Engineer: What surface does this antibody Fv cover on its target, a bacterial HTH cro/C1-type domain-containing protein?

The target sequence is: MSMKNPPHPGLVVLGECIEPFGLSITDAATALGVTRNTLSELVNGKRGISPEMAVRLAKVFGGTEDGWLVQQAHYELAQVRRDQIKVRRLHVA

The starting Fv is: VH: QVQLQQSGPRLVRPSQTLSLTCAISGDSITSRITNFSWIRQSPSRGLEWLGRTIYVNIWINDYAVSVKSRITVNPDTSRNQFTLQLNSVTPEDTALYYCARIDLLLRTDLKFYWGQGTLVTVSS VL: QSALTQPASVSGSPGQSITISCTGTSSGGVSRRFVTWYQQHPDKAPKVLLYYASKRASGVSSRFSGSKSGNTASLTISGLQAEDQADYHCSSLTRSRLTVFGGGTKLTVL

The two are predicted to dock like this:
């Protein structure tokens, strides 16, 4: 299955939840109940959206818990180098 | 419908504190992610953003550099309003003052509300 | 606060298109993404036309559109009408996440 090259979900959090309201990373982290470093790593693409973070994002900024997790999963699938996975599709009768 | 109703004095003497109130009807000030701002307008300076308080489970304040030492913006959840206090006013603070509310509806959709404006004159 | 620069006035005839610019300083650090455009008729509060540089607020005619290039955002009004005669303002966020306004533009419909 070919997928578009989606942005890292942390960039979506930064661009859709934090920046529109002029929040600092520190203030947004406080609102989410996480450390500044944790949120900084997410928005800089060094950390993905965990299930716990998805719950926090949905509660504070909206969307659904599942929506945030699916976005993360789509991003991770798009990073897979399918041409480097050398296994054969097996036939199921 | 959400409405913003301003109140406060029309005349303030130099060195006193200007206090304005923006009362909100039709919705709670803590029901959603919301930016509450004060903006003023004068012929010489045009529109000037003064500061805001924003609700995102906590209250966060930010103020314009030009007034930061003199300004406070406070929410009052019991009265469903927010206030502006501007200390040590001078005639240069004479302006038409507006309150504004910006709601986040969906991740990127915004809704905007303005008060009716209050003309404040600072004069001896 | 960093200033945003707008022309003091622009004019156009009914049916024409006009464009109003909003330019930040190269060192000012104002956002090009979070530009908001306002229309203000005499003795009225400003009304938001566009936000996020190009997204129309609810109920705003598609005759109003926005774009950005470099340090400049632009508001375009197509099919100019007499009731479009008003003051137009832009705002954006600084790097410090503070809001700054442009000086405003008076649009005259001839």
């Amino acid at each position: 299955m070919s997928m578009k090259n989606p942005p890292h979900p942390g960039l979506v959090v930064l661009g859709e939840c934090i920046e529109p309201f002029g929040l600092s990373i520190t203030d947004a982290a406080t609102a989410l109940g996480v450390t500044r470093n944790t949120l900084s790593e997410l928005v800089n693409g060094k950390r993905g959206i965990s299930p716990e973070m998805a719950v926090r994002l949905a509660k504070v900024f909206g969307g659904t818990e599942d929506g945030w997790l699916v976005q993360q999963a789509h991003y991770e699938l798009a990073q897979v180098r399918r041409d480097q996975i050398k296994v054969r599709r097996l036939h199921v009768a | 419908q959400v409405q913003l109703q301003q109140s406060g004095p029309r005349l303030v003497r130099p060195s006193q504190t200007l206090s304005l109130t923006c009362a909100i009807s039709g919705d709670s000030i803590t029901s959603r992610i919301t930016n509450f701002s004060w903006i003023r307008q004068s012929p010489s300076r045009g529109l000037e953003w003064l500061g805001r308080t924003i609700y995102v489970n906590i209250w966060i304040n930010d103020y314009a550099v030009s007034v930061k030492s003199r300004i406070t913006v406070n929410p009052d959840t019991s009265r469903n309003q927010f206030t502006l206090q501007l200390n040590s006013v001078t005639p240069e603070d004479t302006a038409l003052y507006y309150c504004a509310r910006i709601d986040l509806l969906l991740r990127t959709d915004l809704k905007f509300y303005w008060g009716q404006g209050t003309l404040v004159t600072v004069s001896s | 606060q960093s200033a945003l620069t707008q022309p003091a006035s622009v004019s156009g005839s009914p049916g024409q298109s006009i464009t109003i610019s909003c330019t930040g300083t190269s060192s000012g650090g104002v956002s090009r993404r979070f530009v908001t455009w306002y229309q203000q008729h005499p003795d009225k509060a400003p009304k938001v036309l566009l936000y996020y540089a190009s997204k129309r607020a609810s109920g705003v005619s598609s005759r109003f559109s926005g774009s950005k290039s470099g340090n400049t955002a632009s508001l375009t009004i197509s099919g100019l009408q007499a009731e479009d005669q008003a003051d137009y303002h832009c705002s954006s966020l600084t790097r410090s996440r503070l809001t700054v306004f442009g000086g405003g533009t008076k649009l005259t419909v001839l």

Analyst: It covers a short loop and the helices around it. Target Pro20, Phe21, Leu23, Ala31, Val60 and Phe61 form a nonpolar patch, bordered by acidic Glu16, Glu19 and Asp27. All the structures here are computed models of the complex, and the outcomes are predicted from them rather than measured. Numbering is sequential along each chain, and antibody residues are marked heavy-chain or light-chain.

Engineer: With the starting Fv as the current lead, what comes of pairing heavy-chain Arg52→Asn in CDR-H2 with heavy-chain Arg107→Ser in CDR-H3?

Analyst: The modelled interface deteriorates. Heavy-chain Arg52 hydrogen-bonds to the backbone of target Phe21, while heavy-chain Arg107 forms a salt bridge with target Glu16 and rests against Trp68. Neither shorter replacement keeps a steady contact. Lost reach and charge are plausible causes, but the cost cannot be assigned to either substitution alone. Both are dropped.

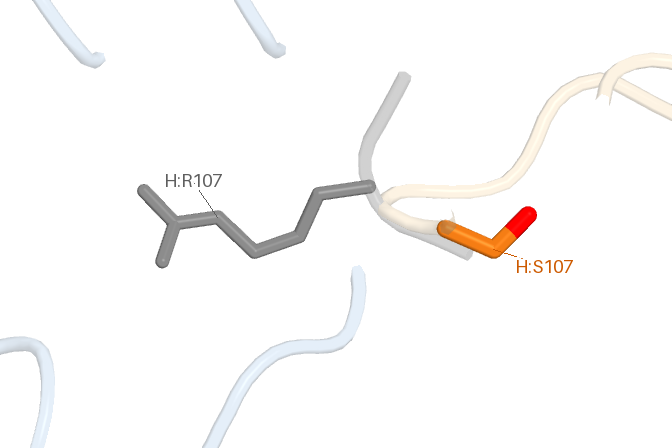
Heavy-chain Arg107→Ser, with the old binder laid onto the new pose, the old side chain gray and the new one orange; target residues, blue in close-ups, are too distant to appear. The close-ups each come from a single predicted structure, whose polar contacts are dashed; only those that persist from model to model count as bonds in the text.

Engineer: What about heavy-chain Ile54→Arg in CDR-H2?

Analyst: The modelled interface deteriorates sharply, so the current lead stays. The isoleucine lies against target Phe21 and Leu23, and with arginine the antibody cannot be placed with confidence. A long, charged side chain probably fits poorly against those nonpolar residues.

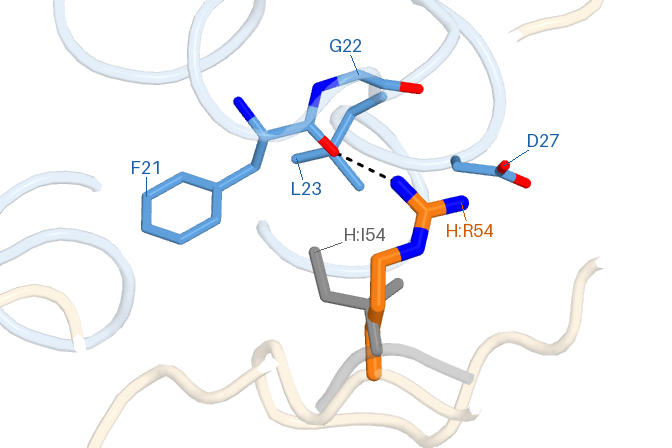
Heavy-chain Ile54→Arg beside target Phe21, Gly22, Leu23 and Asp27.

Engineer: How does heavy-chain Thr34→Ser in CDR-H1 fare?

Analyst: It leaves the modelled interface about the same and is not kept. Threonine has no steady contact with the target, and serine only grazes target Phe21. Heavy-chain Val56 picks up a contact with target Phe61, but the methyl group that serine lacks seems to matter little.

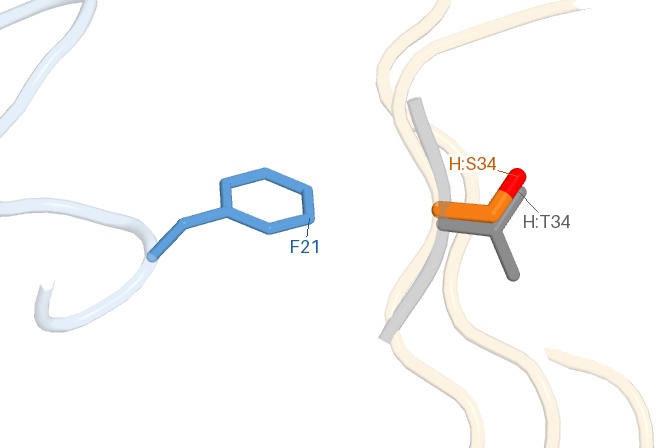
Heavy-chain Thr34→Ser near target Phe21.

Engineer: And its neighbour, heavy-chain Ile33→Asp?

Analyst: That design is rejected, because the modelled interface deteriorates severely. Isoleucine sits against target Phe21, Val60 and Phe61, whereas aspartate yields no reliable pose. Burying a carboxylate means stripping away its water, and this hydrophobic cluster likely offers nothing in return.

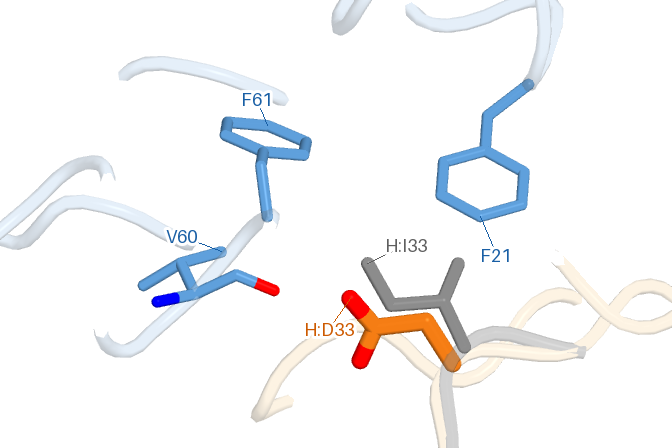
Heavy-chain Ile33→Asp with target Phe21, Val60 and Phe61.

Engineer: Suppose heavy-chain Ile58→Leu in CDR-H2 comes together with light-chain Arg33→His in CDR-L1.

Analyst: Then the modelled interface deteriorates, and neither is carried forward. Leucine covers target Thr30 and Ala31 as isoleucine does. Histidine, however, gives up the arginine's salt bridge to target Glu19, along with its packing and backbone hydrogen bond at Gly15. Heavy-chain Arg52 also loses its bond to target Phe21. Those losses cast suspicion on the histidine, though this design does not isolate it.

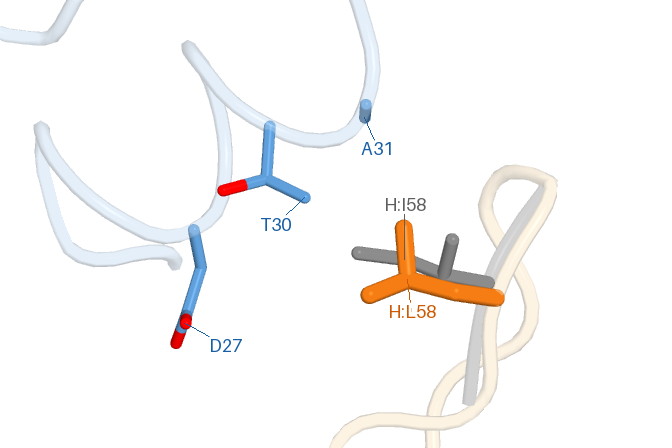
Heavy-chain Ile58→Leu alongside target Asp27, Thr30 and Ala31.

Engineer: What does light-chain Phe34→Arg do in CDR-L1?

Analyst: It makes the modelled interface deteriorate, so phenylalanine remains. The ring lies over target Glu19 and Pro20. Arginine gains a salt bridge to Glu19 but leaves the proline, while light-chain Arg33 loses its hold on target Gly15 and heavy-chain Arg52 its bond to target Phe21. The new charge pair apparently cannot repay the lost packing and hydrogen bonds.

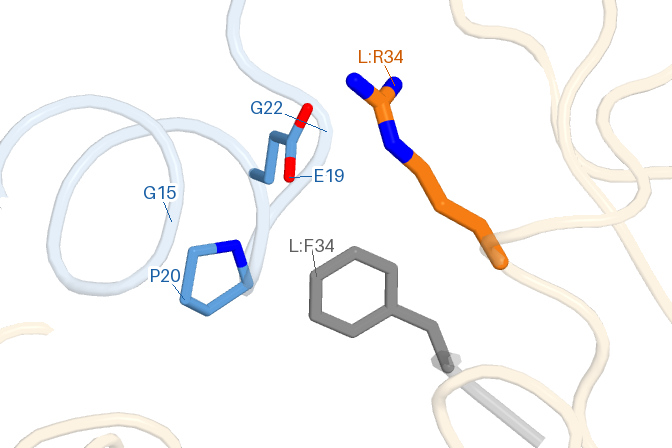
Light-chain Phe34→Arg with target Gly15, Glu19, Pro20 and Gly22.

Engineer: And light-chain Arg33→Gln by itself?

Analyst: The modelled interface deteriorates here too, and the current lead stands. Glutamine merely brushes target Glu19, with no salt bridge and no hydrogen bond to Gly15. The likely cost is leaving this acidic edge without a positive partner.

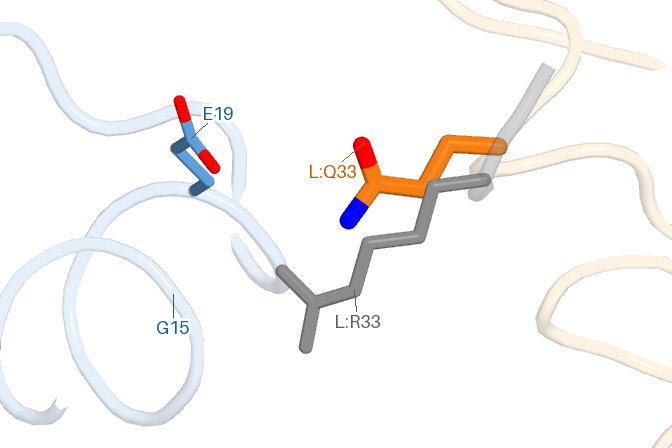
Light-chain Arg33→Gln near target Gly15 and Glu19.

Engineer: In CDR-L3, what follows from light-chain Arg97→Gly?

Analyst: The modelled interface improves, and this design becomes the current lead. Arginine lies along target Gly22, Leu23 and Ser24 and hydrogen-bonds to the Leu23 backbone, whereas glycine hardly reaches Gly22. The contacts do not explain the gain. Relief of crowding or loop strain is possible, but that is conjecture.

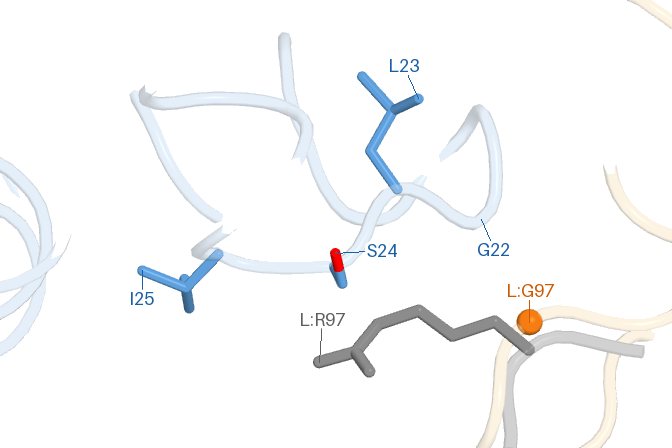
Light-chain Arg97→Gly beside target Gly22, Leu23, Ser24 and Ile25.

Engineer: On that background, how about heavy-chain Asn57→Gly in CDR-H2?

Analyst: With this glycine the modelled interface deteriorates, so it is discarded. In the current lead, the asparagine hydrogen-bonds to the backbone of target Ala31 and leans on Val60. Glycine does neither, and it may also loosen the antibody loop.

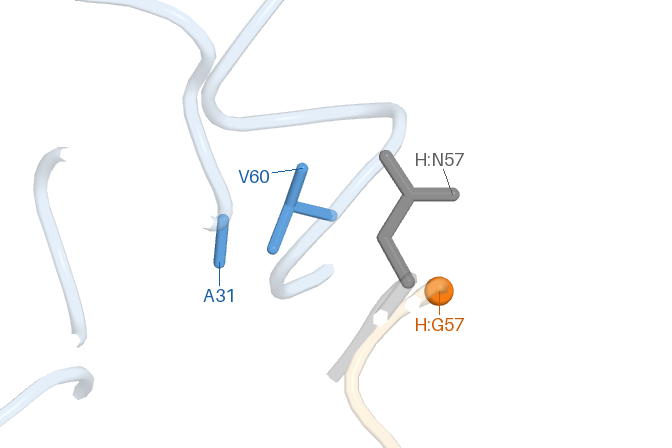
Heavy-chain Asn57→Gly with target Ala31 and Val60.

Engineer: What is the result of heavy-chain Ile29→Met in CDR-H1?

Analyst: Methionine joins the current lead, since the modelled interface improves. Neither residue touches the target steadily, so direct contacts offer no explanation. An indirect effect on how CDR-H1 sits is one possibility.

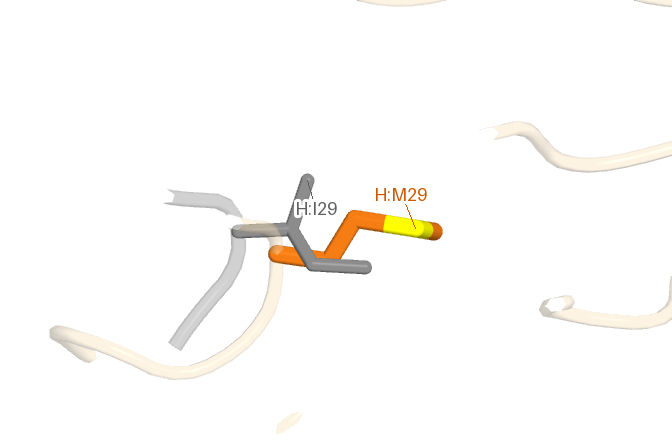
Heavy-chain Ile29→Met, with no target residue near enough to be drawn.

Engineer: How does light-chain Arg33→Asn compare with that lead?

Analyst: The modelled interface holds about level, and arginine is retained. Asparagine loses the contacts with target Gly15 and Glu19, but neighbouring light-chain Arg32 now forms a salt bridge to Glu19. That handover does not appear with histidine or glutamine and may explain the tolerance, although the background also differs from those designs.

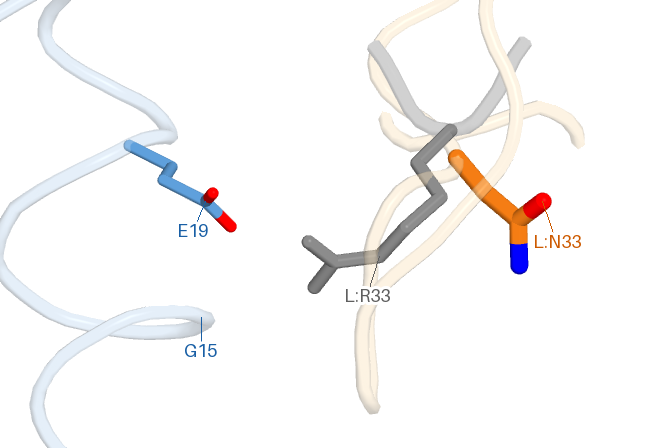
Light-chain Arg33→Asn near target Gly15 and Glu19.

Engineer: What happens with heavy-chain Leu104→Phe in CDR-H3?

Analyst: It improves the modelled interface and is carried forward. Both side chains press against target Phe21, and a broader aromatic ring may match that ring better. The gain comes despite lost contacts between heavy-chain Val56 and target Ala31, heavy-chain Arg107 and target Trp68, and light-chain Tyr52 and target Pro20.

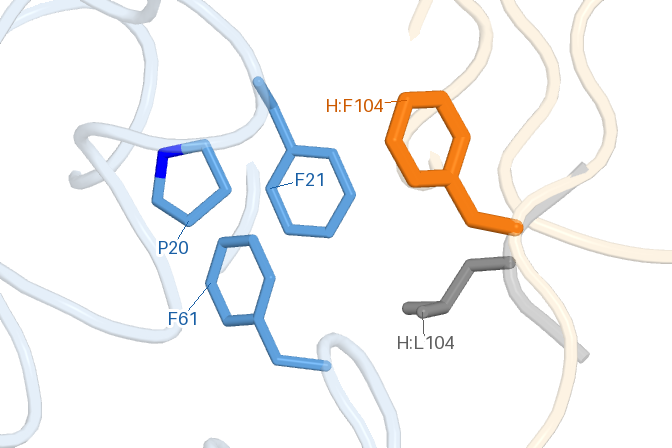
Heavy-chain Leu104→Phe with target Pro20, Phe21 and Phe61.

Engineer: And heavy-chain Asn57→Gln?

Analyst: The modelled interface is essentially unchanged, so asparagine stays. Glutamine loses the hydrogen bond to target Ala31 but still rests on Val60. Since glycine loses both and does worse, a side chain that reaches Val60 may matter more than that hydrogen bond.

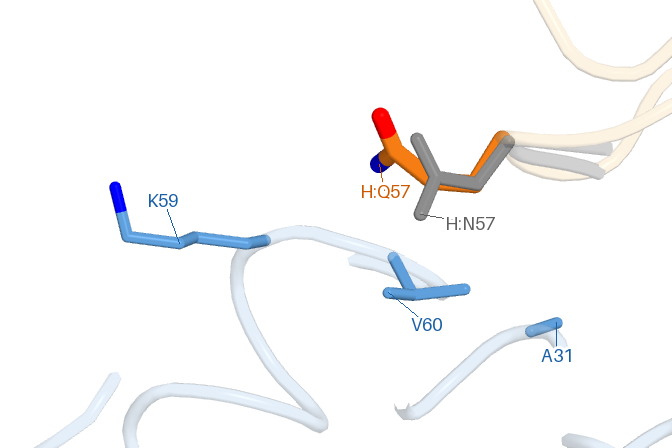
Heavy-chain Asn57→Gln beside target Ala31, Lys59 and Val60.

Engineer: Back in CDR-L1, what about light-chain Phe34→Tyr?

Analyst: The modelled interface deteriorates, and the substitution is left out. Tyrosine keeps the packing against target Glu19 and Pro20 and adds hydrogen bonds to Glu19 and the Gly15 backbone, so the contacts alone do not account for this. Perhaps removing water from its hydroxyl costs more than those bonds return. As with arginine here, extra polar contacts bring no predicted advantage.

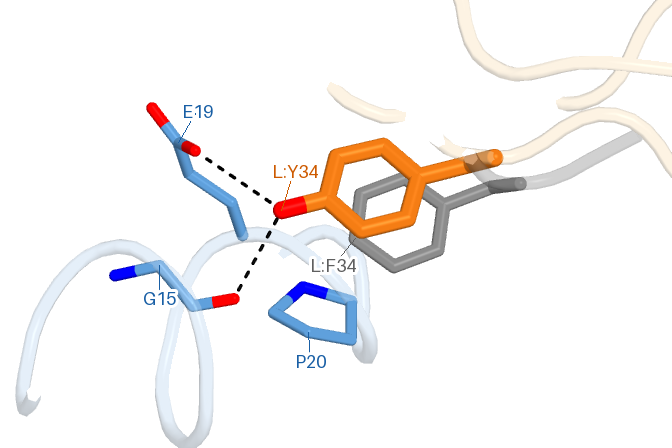
Light-chain Phe34→Tyr with target Gly15, Glu19 and Pro20.

Engineer: How do heavy-chain Ile54→Leu and heavy-chain Ile60→Val fare together in CDR-H2?

Analyst: With the pair, the modelled interface improves, and both enter the current lead. Heavy-chain position 54 shifts its contact from target Phe21 to Leu23. Heavy-chain Val60 keeps the isoleucine's contact with target Asp27 and adds Leu23, while heavy-chain Val56 regains target Ala31. The loop seems to settle better around Leu23 while staying nonpolar, though neither substitution can be credited separately.

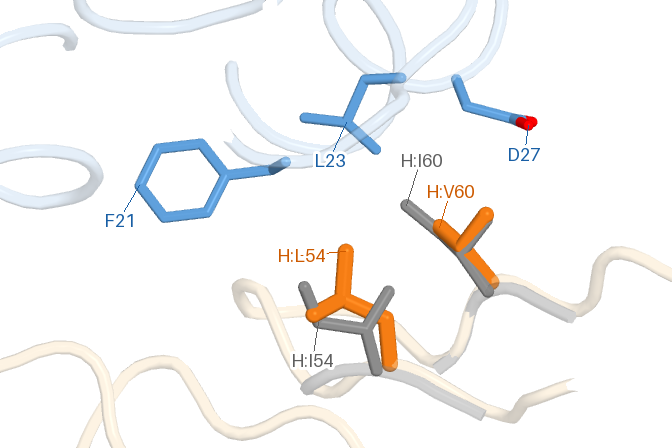
Heavy-chain Ile54→Leu and Ile60→Val with target Phe21, Leu23 and Asp27.

Engineer: Which design is best overall?

Analyst: The one combining light-chain Arg97→Gly with heavy-chain Ile29→Met, Leu104→Phe, Ile54→Leu and Ile60→Val. Its modelled interface improves greatly over the start and is predicted with confidence.

Its sequence is: VH: QVQLQQSGPRLVRPSQTLSLTCAISGDSMTSRITNFSWIRQSPSRGLEWLGRTLYVNIWVNDYAVSVKSRITVNPDTSRNQFTLQLNSVTPEDTALYYCARIDFLLRTDLKFYWGQGTLVTVSS VL: QSALTQPASVSGSPGQSITISCTGTSSGGVSRRFVTWYQQHPDKAPKVLLYYASKRASGVSSRFSGSKSGNTASLTISGLQAEDQADYHCSSLTRSGLTVFGGGTKLTVL

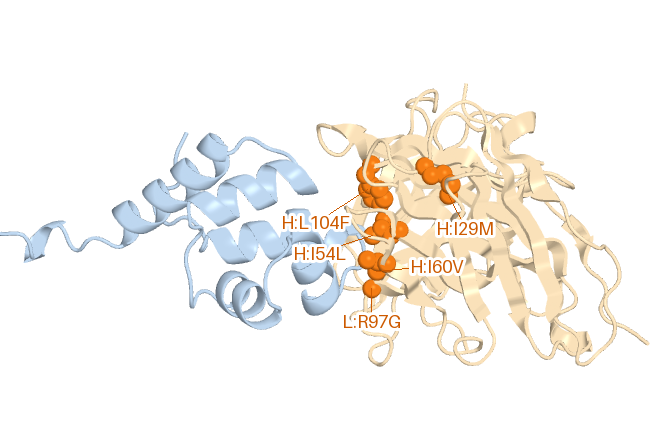
The whole final complex, with the target pale blue, the binder pale orange and the side chains that differ from the start as orange spheres.

Engineer: So what does this target want from a binder?

Analyst: The predictions favor a nonpolar centre. Heavy-chain Ile33 covers target Phe21 and Phe61, and aromatic heavy-chain Phe104 meets Phe21. Aliphatic heavy-chain Leu54, Val56, Ile58 and Val60 together cover target Leu23, Asp27, Thr30 and Ala31.

Around that centre, they favor a plain phenyl ring at light-chain 34 over target Pro20 and a positive partner for target Glu19, supplied by light-chain Arg33 or apparently its neighbour Arg32. Heavy-chain 57 suits an asparagine or glutamine reaching target Val60. Heavy-chain Arg52 bonds to the backbone of target Phe21 and Gly22, though its individual worth is not isolated. Glycine at light-chain 97 and methionine at heavy-chain 29 are favored for reasons the contacts leave open.

The predictions argue against putting charge at heavy-chain 33 or 54, removing the side chain at heavy-chain 57, shortening heavy-chain Arg52 and Arg107 together, or making light-chain 34 more polar, even when that adds a salt bridge or hydrogen bonds.